# Side-chain changes in a nanobody against a DUF1508 domain protein

The target is a DUF1508 domain-containing protein from Betaproteobacteria.

Target sequence: MSASFQLKKSVDGQFYFSLRAADGLSVLRSETYTTLASARNGIESVRKNAGTESRYAFEKSANGKSYFNLKAANGQIIGSSPLYADPNGAKQAADTVRHHAATAPVHDA

Starting nanobody, numbered sequentially rather than by an antibody scheme: QLQLVESGGGLVQAGGSMRLSCAASRNIWHYEMGWHRQAPGKQRELVAKIRDDRTNYADSVKGRFTISRDNTKNTVYLQMNSLKVEDTAVYYCAALDRETWDYYWGQGTQVTVSS

The predicted pose of the binder on its target:
Amino acid sequence: MSASFQLKKSVDGQFYFSLRAADGLSVLRSETYTTLASARNGIESVRKNAGTESRYAFEKSANGKSYFNLKAANGQIIGSSPLYADPNGAKQAADTVRHHAATAPVHDA
Amino acid sequence: QLQLVESGGGLVQAGGSMRLSCAASRNIWHYEMGWHRQAPGKQRELVAKIRDDRTNYADSVKGRFTISRDNTKNTVYLQMNSLKVEDTAVYYCAALDRETWDYYWGQGTQVTVSS
Repeated sequence: MSASFQLKKSVDGQFYFSLRAADGLSVLRSETYTTLASARNGIESVRKNAGTESRYAFEKSANGKSYFNLKAANGQIIGSSPLYADPNGAKQAADTVRHHAATAPVHDA
Repeated sequence: QLQLVESGGGLVQAGGSMRLSCAASRNIWHYEMGWHRQAPGKQRELVAKIRDDRTNYADSVKGRFTISRDNTKNTVYLQMNSLKVEDTAVYYCAALDRETWDYYWGQGTQVTVSS
């Protein structure tokens, strides 16, 4: 079992993706896109940026939970992690993205 | 399960303003909240969304609509200004749980913009 991108369609017909870790839990979710092609380009942007430590911004939500944003070189957010109760969860999720996103296959869900 | 109830819709003249409210059945601080709309014969589309203090808008409403939220009242708002006939639609409140990525929808409120 390896990490994979899950390419999905929302109920309003927009497209998005998540990166699922080997344990089946998702560690990164994209914004929504109006076209499938744009969502696939978003996956490629994750692959390009995942290996660069400076592209990860670790943050706190409004209620104090931990997460990260993965950014492209221009500062645009490509995806965000789930909220975690403590910073170690967000760090582990970022490590999964950093180590696996470049080679993770894409599955249509 | 999270329940969402929209209110504030109705009839408004083109060029007018209207504010929609979405009351949530529990706290919303870990949700990404949004407004979507569905015009007759069209697919439902994203209008605006808010996550923490970040907002995103569809191009067709930028500069005219503002999403905001009051976490102490478990309420999300959509301020709609400079309304156009093409803004006529059923407006739905939506919530994405940022821990589970489950999605929740309200039943919708009708907005009708007359010329």

Every structure and every effect on binding described here is computed, not measured.

Candidate 1. Changing the binder's Trp29 to Ile in CDR1 and Trp101 to Phe in CDR3 leaves it a stronger predicted binder. The starting design cannot be placed reliably on the target. Now Ile29 rests against the target's Ala62 and Asn63, while Phe101 nestles among its Ser26, Leu28, Arg29, Ser81 and Pro82. Tryptophan may be too bulky at either site, but neither change can be credited alone. Both are carried forward in the incumbent, the best design so far.

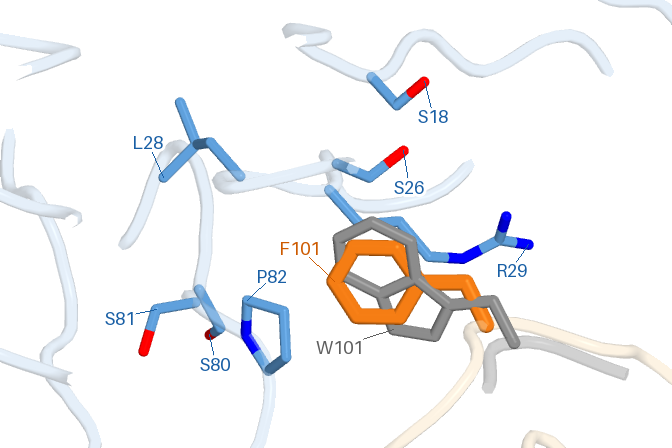
Trp101 to Phe, with the old side chain in gray, the new one in orange, and target residues including Leu28, Arg29 and Pro82 in blue. Dashes in these pictures mark polar contacts in a single prediction; only those that persist from model to model count as bonds in the text.

Candidate 2. If the binder's Arg51, in CDR2, is changed to Tyr, it will likely bind the target far worse. Arginine donates a hydrogen bond to the target's Ser80, whereas the tyrosine variant has no dependable binding geometry. A rigid ring probably cannot follow the path of the long, flexible arginine. Arg51 stays.

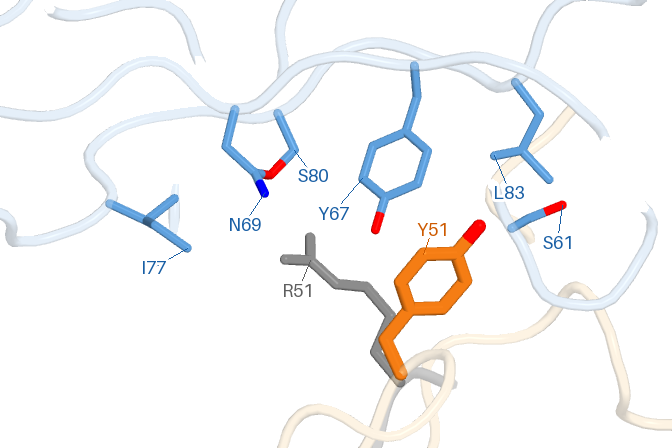
Arg51 to Tyr, near the target's Tyr67, Asn69 and Ser80.

Candidate 3. In terms of predicted binding, Arg98 to Glu in CDR3 makes the binder far inferior to the incumbent. Arg98 lies against the target's Leu83, and their backbones share a hydrogen bond. With glutamate, the modelled complex becomes uncertain. Glutamate could in principle make the same backbone bond, so the cause is more likely lost side-chain packing or the reversed charge.

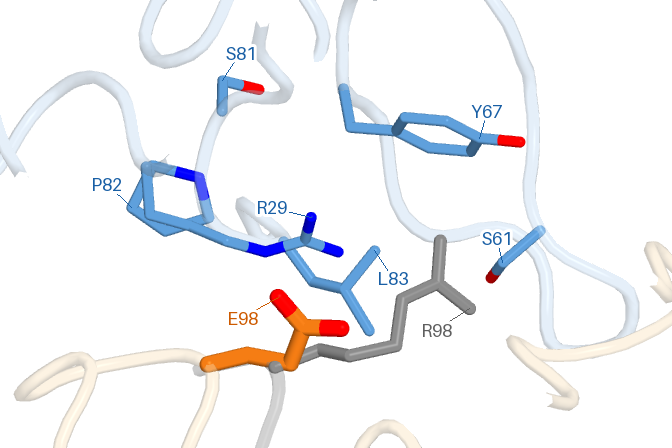
Arg98 to Glu, with the target's Tyr67, Pro82 and Leu83.

Candidate 4. In silico, Glu99 to Asp in CDR3 should lower affinity for the target. Glu99 forms a salt bridge with the target's Lys65 and leans on its Leu83, but the aspartate variant is not convincingly docked. Aspartate keeps the charge and is one methylene shorter, which suggests that reach matters here.

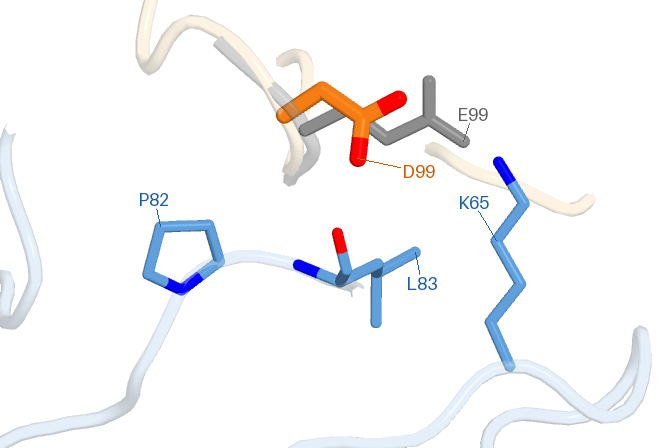
Glu99 to Asp, beside the target's Lys65, Pro82 and Leu83.

Candidate 5. Asp52 to His in CDR2 leaves the nanobody a much weaker binder in the predictions. Asp52 fits against the target's Ser61 and Ala62 and hydrogen-bonds to the backbone of that alanine. No clear binding mode emerges with histidine, whose larger, mostly neutral ring may be a poor substitute for a compact carboxylate.

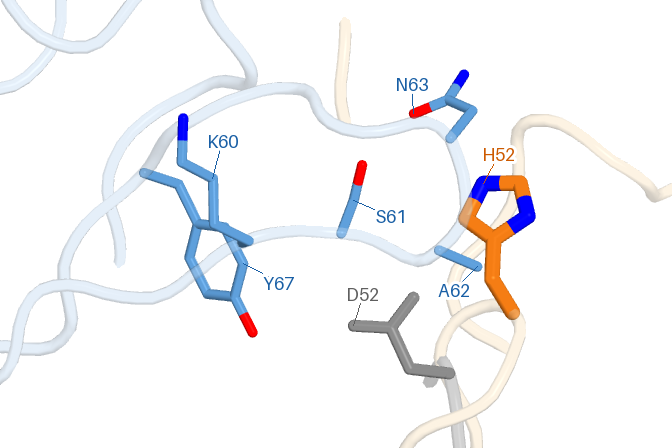
Asp52 to His, alongside the target's Ser61, Ala62 and Asn63.

Candidate 6. Given Ile29 to Leu in CDR1, the binder is expected to bind the target about as well as before. Isoleucine touches the target's Ala62 and Asn63, while leucine keeps only Asn63. The Ala62 contact therefore seems dispensable, and either isomer serves. With nothing gained, the incumbent keeps Ile29.

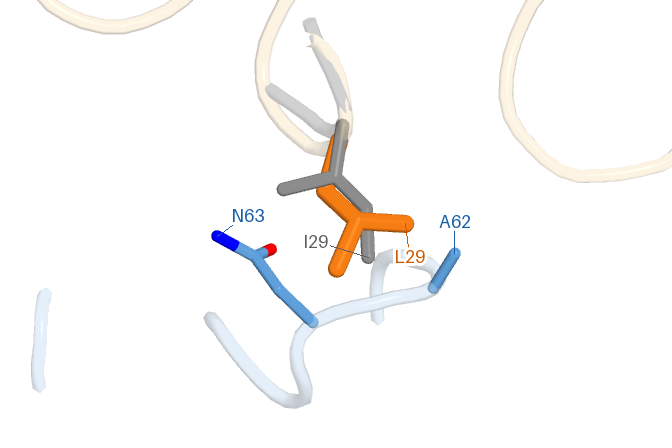
Ile29 to Leu, next to the target's Ala62 and Asn63.

Candidate 7. For binding the target, Phe101 to Tyr in CDR3 is predicted to put the binder far behind the incumbent. Phenylalanine fills the target patch around Leu28, Arg29 and Pro82, and adding just a hydroxyl leaves the binder without a trustworthy placement. The site may lack room for that oxygen, or a partner to repay the cost of stripping away its water.

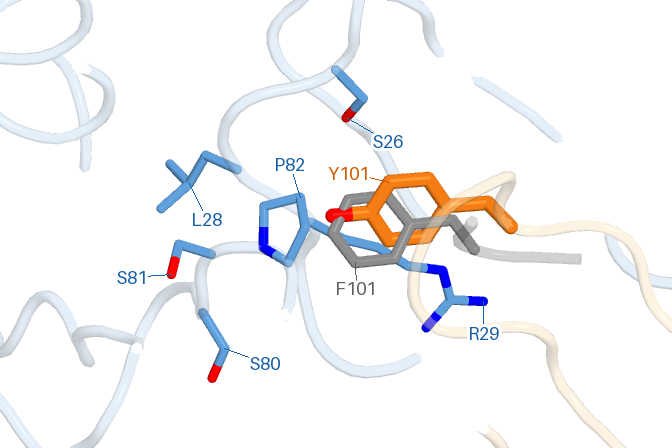
Phe101 to Tyr, among the target's Ser26, Leu28, Arg29 and Pro82.

Candidate 8. By computation, Ile29 to Leu in CDR1 together with Phe101 to Ile in CDR3 should sharply lower affinity. The incumbent uses these positions to touch the target's Ala62–Asn63 loop and its Leu28 patch, but this variant's complex is too uncertain to assign contacts. Because Leu29 alone makes little difference, suspicion falls on Ile101, whose branched side chain probably cannot cover the surface that a flat ring does.

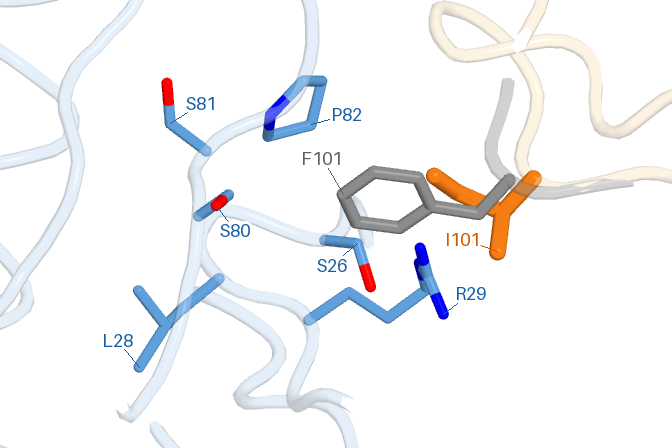
Phe101 to Ile, with the target's Leu28, Arg29, Ser81 and Pro82.

Candidate 9. Lys49 to Glu in CDR2 leaves a binder that is modelled as weaker. Lys49 pairs with the target's Glu31 in a salt bridge, and after the change the binder finds no well-defined position. Two carboxylates would face each other, so an attraction plausibly becomes a repulsion. Lys49 is retained.

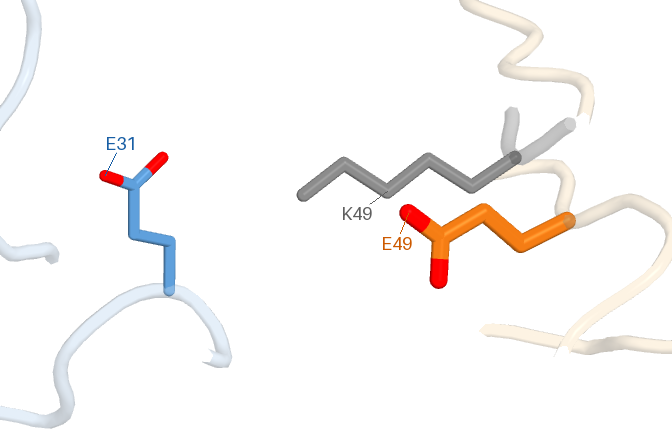
Lys49 to Glu, shown with the target's Glu31.

Candidate 10. If Asp52 in CDR2 is changed to Ser, the binder is predicted to hold the target far less well. Aspartate's contacts with the target's Ser61 and Ala62 give way to an unreliable docking. Small serine and large histidine both fare badly, so bulk alone is an unlikely explanation. The carboxylate itself, a good acceptor for a backbone hydrogen bond, seems to matter.

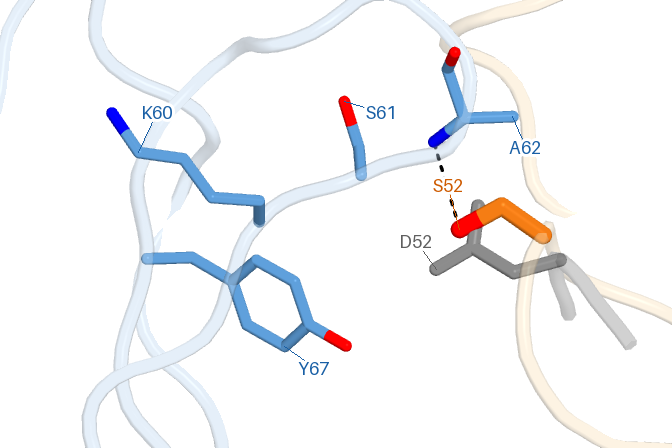
Asp52 to Ser, near the target's Lys60, Ser61 and Ala62.

Candidate 11. In terms of modelled binding, Glu99 to Trp in CDR3 makes the binder greatly inferior to the incumbent. Tryptophan cannot form glutamate's salt bridge to the target's Lys65, and no credible complex results. The penalty exceeds that of aspartate, as one might expect when the charge is removed and a large ring must also be accommodated.

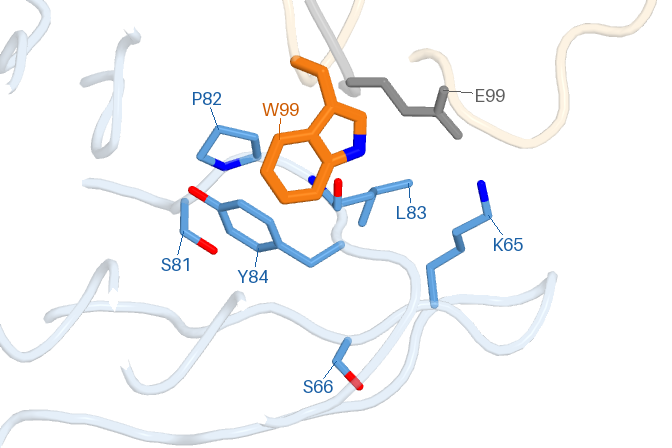
Glu99 to Trp, laid onto the incumbent's pose, with the target's Lys65, Leu83 and Tyr84.

Candidate 12. In silico, Arg54 to Gln in CDR2 combined with Phe101 to Pro in CDR3 should reduce affinity drastically. The incumbent's Arg54 makes a salt bridge with the target's Glu59, and its Phe101 covers the Leu28 patch, whereas the variant's placement is unresolved. Glutamine lacks the charge, and proline both removes the ring and constrains the backbone. Their shares of the loss cannot be separated, so this says little about Arg54 alone.

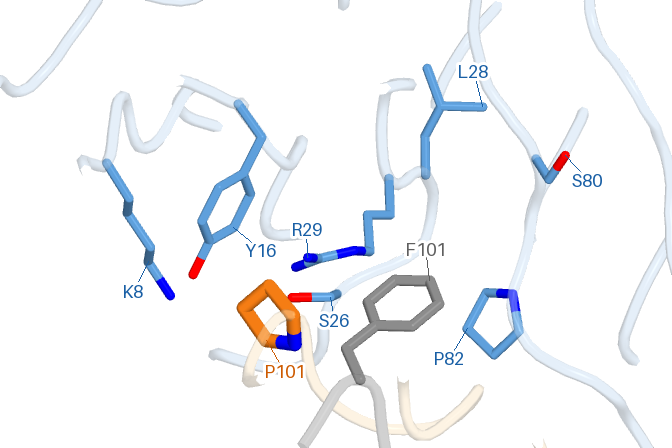
Phe101 to Pro, superposed on the incumbent's pose, with the target's Ser26, Leu28, Arg29 and Pro82.

Candidate 13. Phe101 to Leu in CDR3 leaves the nanobody a weaker predicted binder. It still docks, but leucine touches only the target's Arg29, giving up Ser26, Leu28, Ser81 and Pro82. The binder's Glu99 gains some packing against the target's Lys65, which does not make up the difference. Hydrophobicity alone is apparently not enough, and the breadth of the ring seems to count.

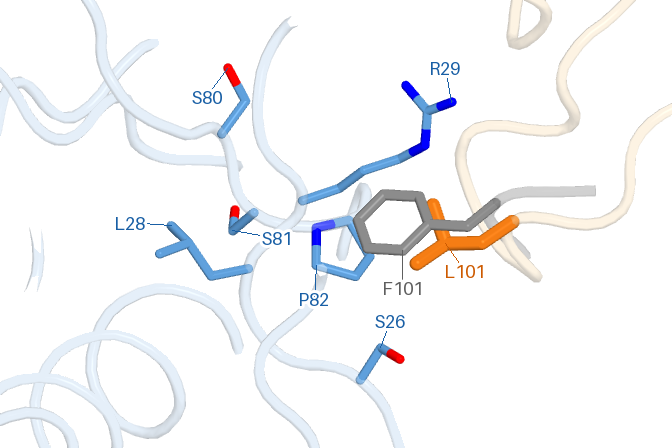
Phe101 to Leu, amid the target's Ser26, Leu28, Arg29 and Ser81.

Candidate 14. If the binder is given Phe101 to His in CDR3, it is expected to bind far worse. Where phenylalanine sits against the target's Leu28 and Pro82, histidine yields no settled arrangement. Its ring is flat but smaller and more polar. Taken with tyrosine and the aliphatic replacements, this suggests a site that prefers a side chain both aromatic and nonpolar.

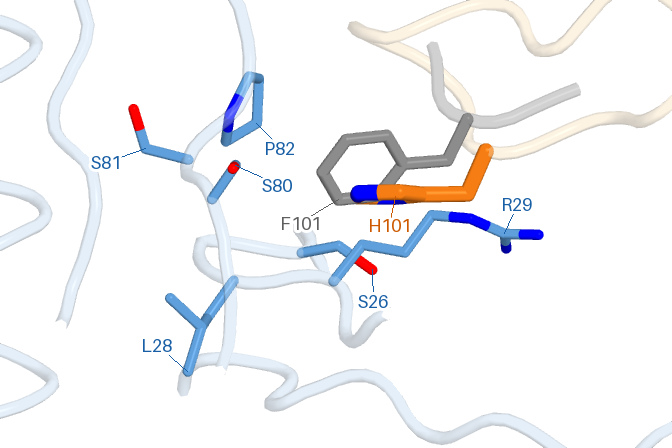
Phe101 to His, overlaid on the incumbent's pose, with the target's Leu28, Arg29 and Pro82.

Candidate 15. As far as computed binding goes, Ile29 to Thr in CDR1 with Arg51 to Leu in CDR2 ranks far below the incumbent. Threonine offers less nonpolar surface to the target's Ala62 and Asn63, and leucine's side chain cannot hydrogen-bond to its Ser80. The variant cannot be positioned with any assurance. Losing Arg51 is also costly in candidate 2, but threonine is never tried alone, so either change may contribute.

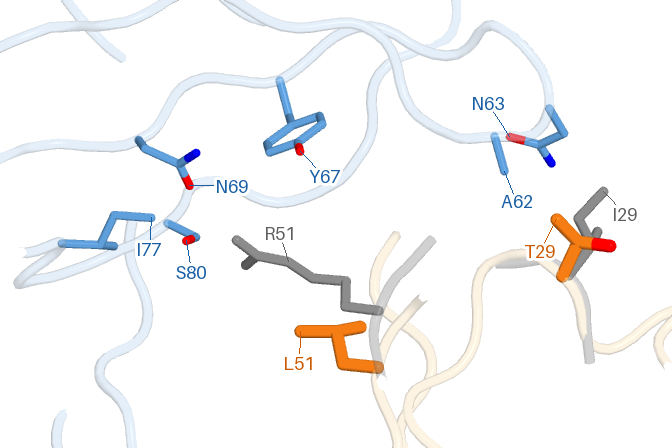
Ile29 to Thr and Arg51 to Leu, with the target's Ala62, Asn63, Tyr67 and Ser80.

Candidate 16. In silico, Tyr103 to Asp in CDR3 should raise affinity for the target. Tyrosine only grazes the target's Arg29, whereas aspartate forms a salt bridge with it. The gain probably comes from replacing a large, underused ring with a complementary charge. This candidate becomes the incumbent, adding Asp103 to Ile29 and Phe101.

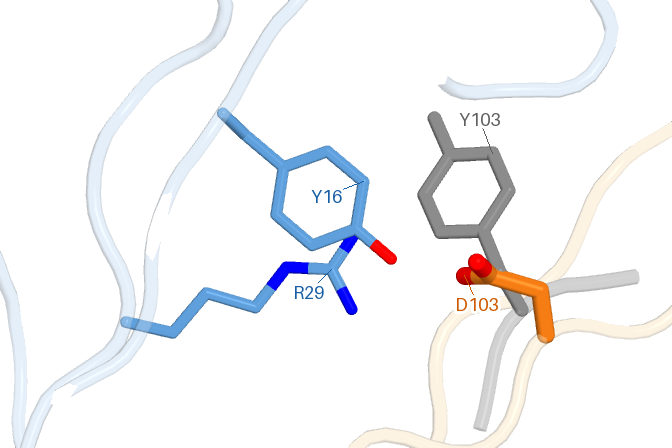
Tyr103 to Asp, beside the target's Tyr16 and Arg29.

Candidate 17. His30 to Asp in CDR1 leaves the nanobody a much stronger predicted binder. Histidine makes only glancing contact with the target's Asn63 and Leu83. Aspartate hydrogen-bonds to Asn63, settles against Lys65 and Leu83, and forms a salt bridge with Lys65. The binder's Glu99 loses its packing on Leu83 but keeps its own bridge to Lys65. A short acid that serves both the lysine and the asparagine seems to outweigh that loss, and Asp30 is carried forward.

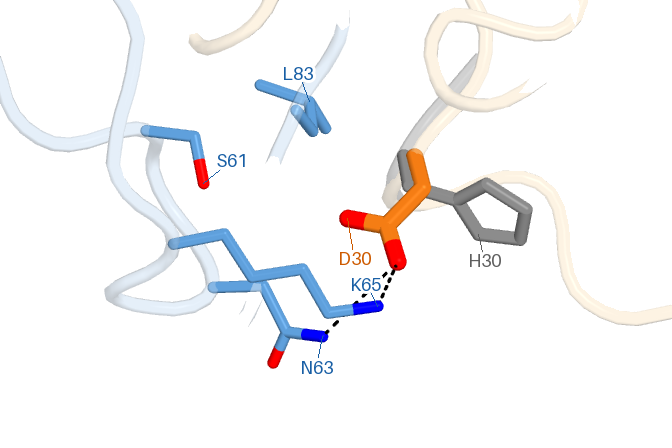
His30 to Asp, with the target's Asn63, Lys65 and Leu83.

The best design overall is candidate 17, which carries Trp29 to Ile, His30 to Asp, Trp101 to Phe and Tyr103 to Asp. It is predicted to bind far better than the start, and its interface is modelled with confidence.

Final sequence: QLQLVESGGGLVQAGGSMRLSCAASRNIIDYEMGWHRQAPGKQRELVAKIRDDRTNYADSVKGRFTISRDNTKNTVYLQMNSLKVEDTAVYYCAALDRETFDDYWGQGTQVTVSS

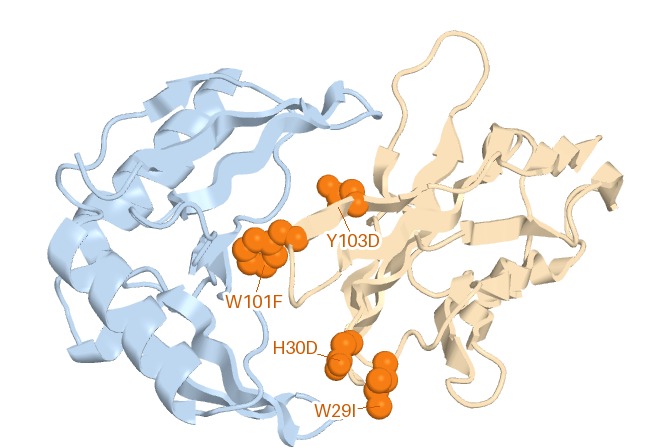
The whole final complex, with the target in pale blue, the binder in pale orange, and side chains that differ from the start as orange spheres.

Against this target, the predictions favor a closely fitted nonpolar contact supported by matched charges. At binder position 101 they prefer phenylalanine, lying among the target's Ser26, Leu28, Arg29, Ser81 and Pro82. They favor binder acids facing target bases, with Asp30 and Glu99 at Lys65 and Asp103 at Arg29, and the reverse pairing of the binder's Lys49 with the target's Glu31.

They also favor keeping the binder's Asp52 at the backbone of the target's Ala62, Arg98 along its Leu83, and isoleucine or leucine at position 29 beside its Asn63. Arg51 appears worth keeping too, although its bond to the target's Ser80 is not among the final contacts. In the binder's framework, His36 and Arg44 meet the target's Asp12 and Trp105 meets its Val11, but no candidate tests them.

The predictions disfavor reversing the charge at binder positions 49 or 98, shortening or removing the acid at 99, replacing the carboxylate at 52, and trading the phenyl ring at 101 for a polar ring or an aliphatic side chain.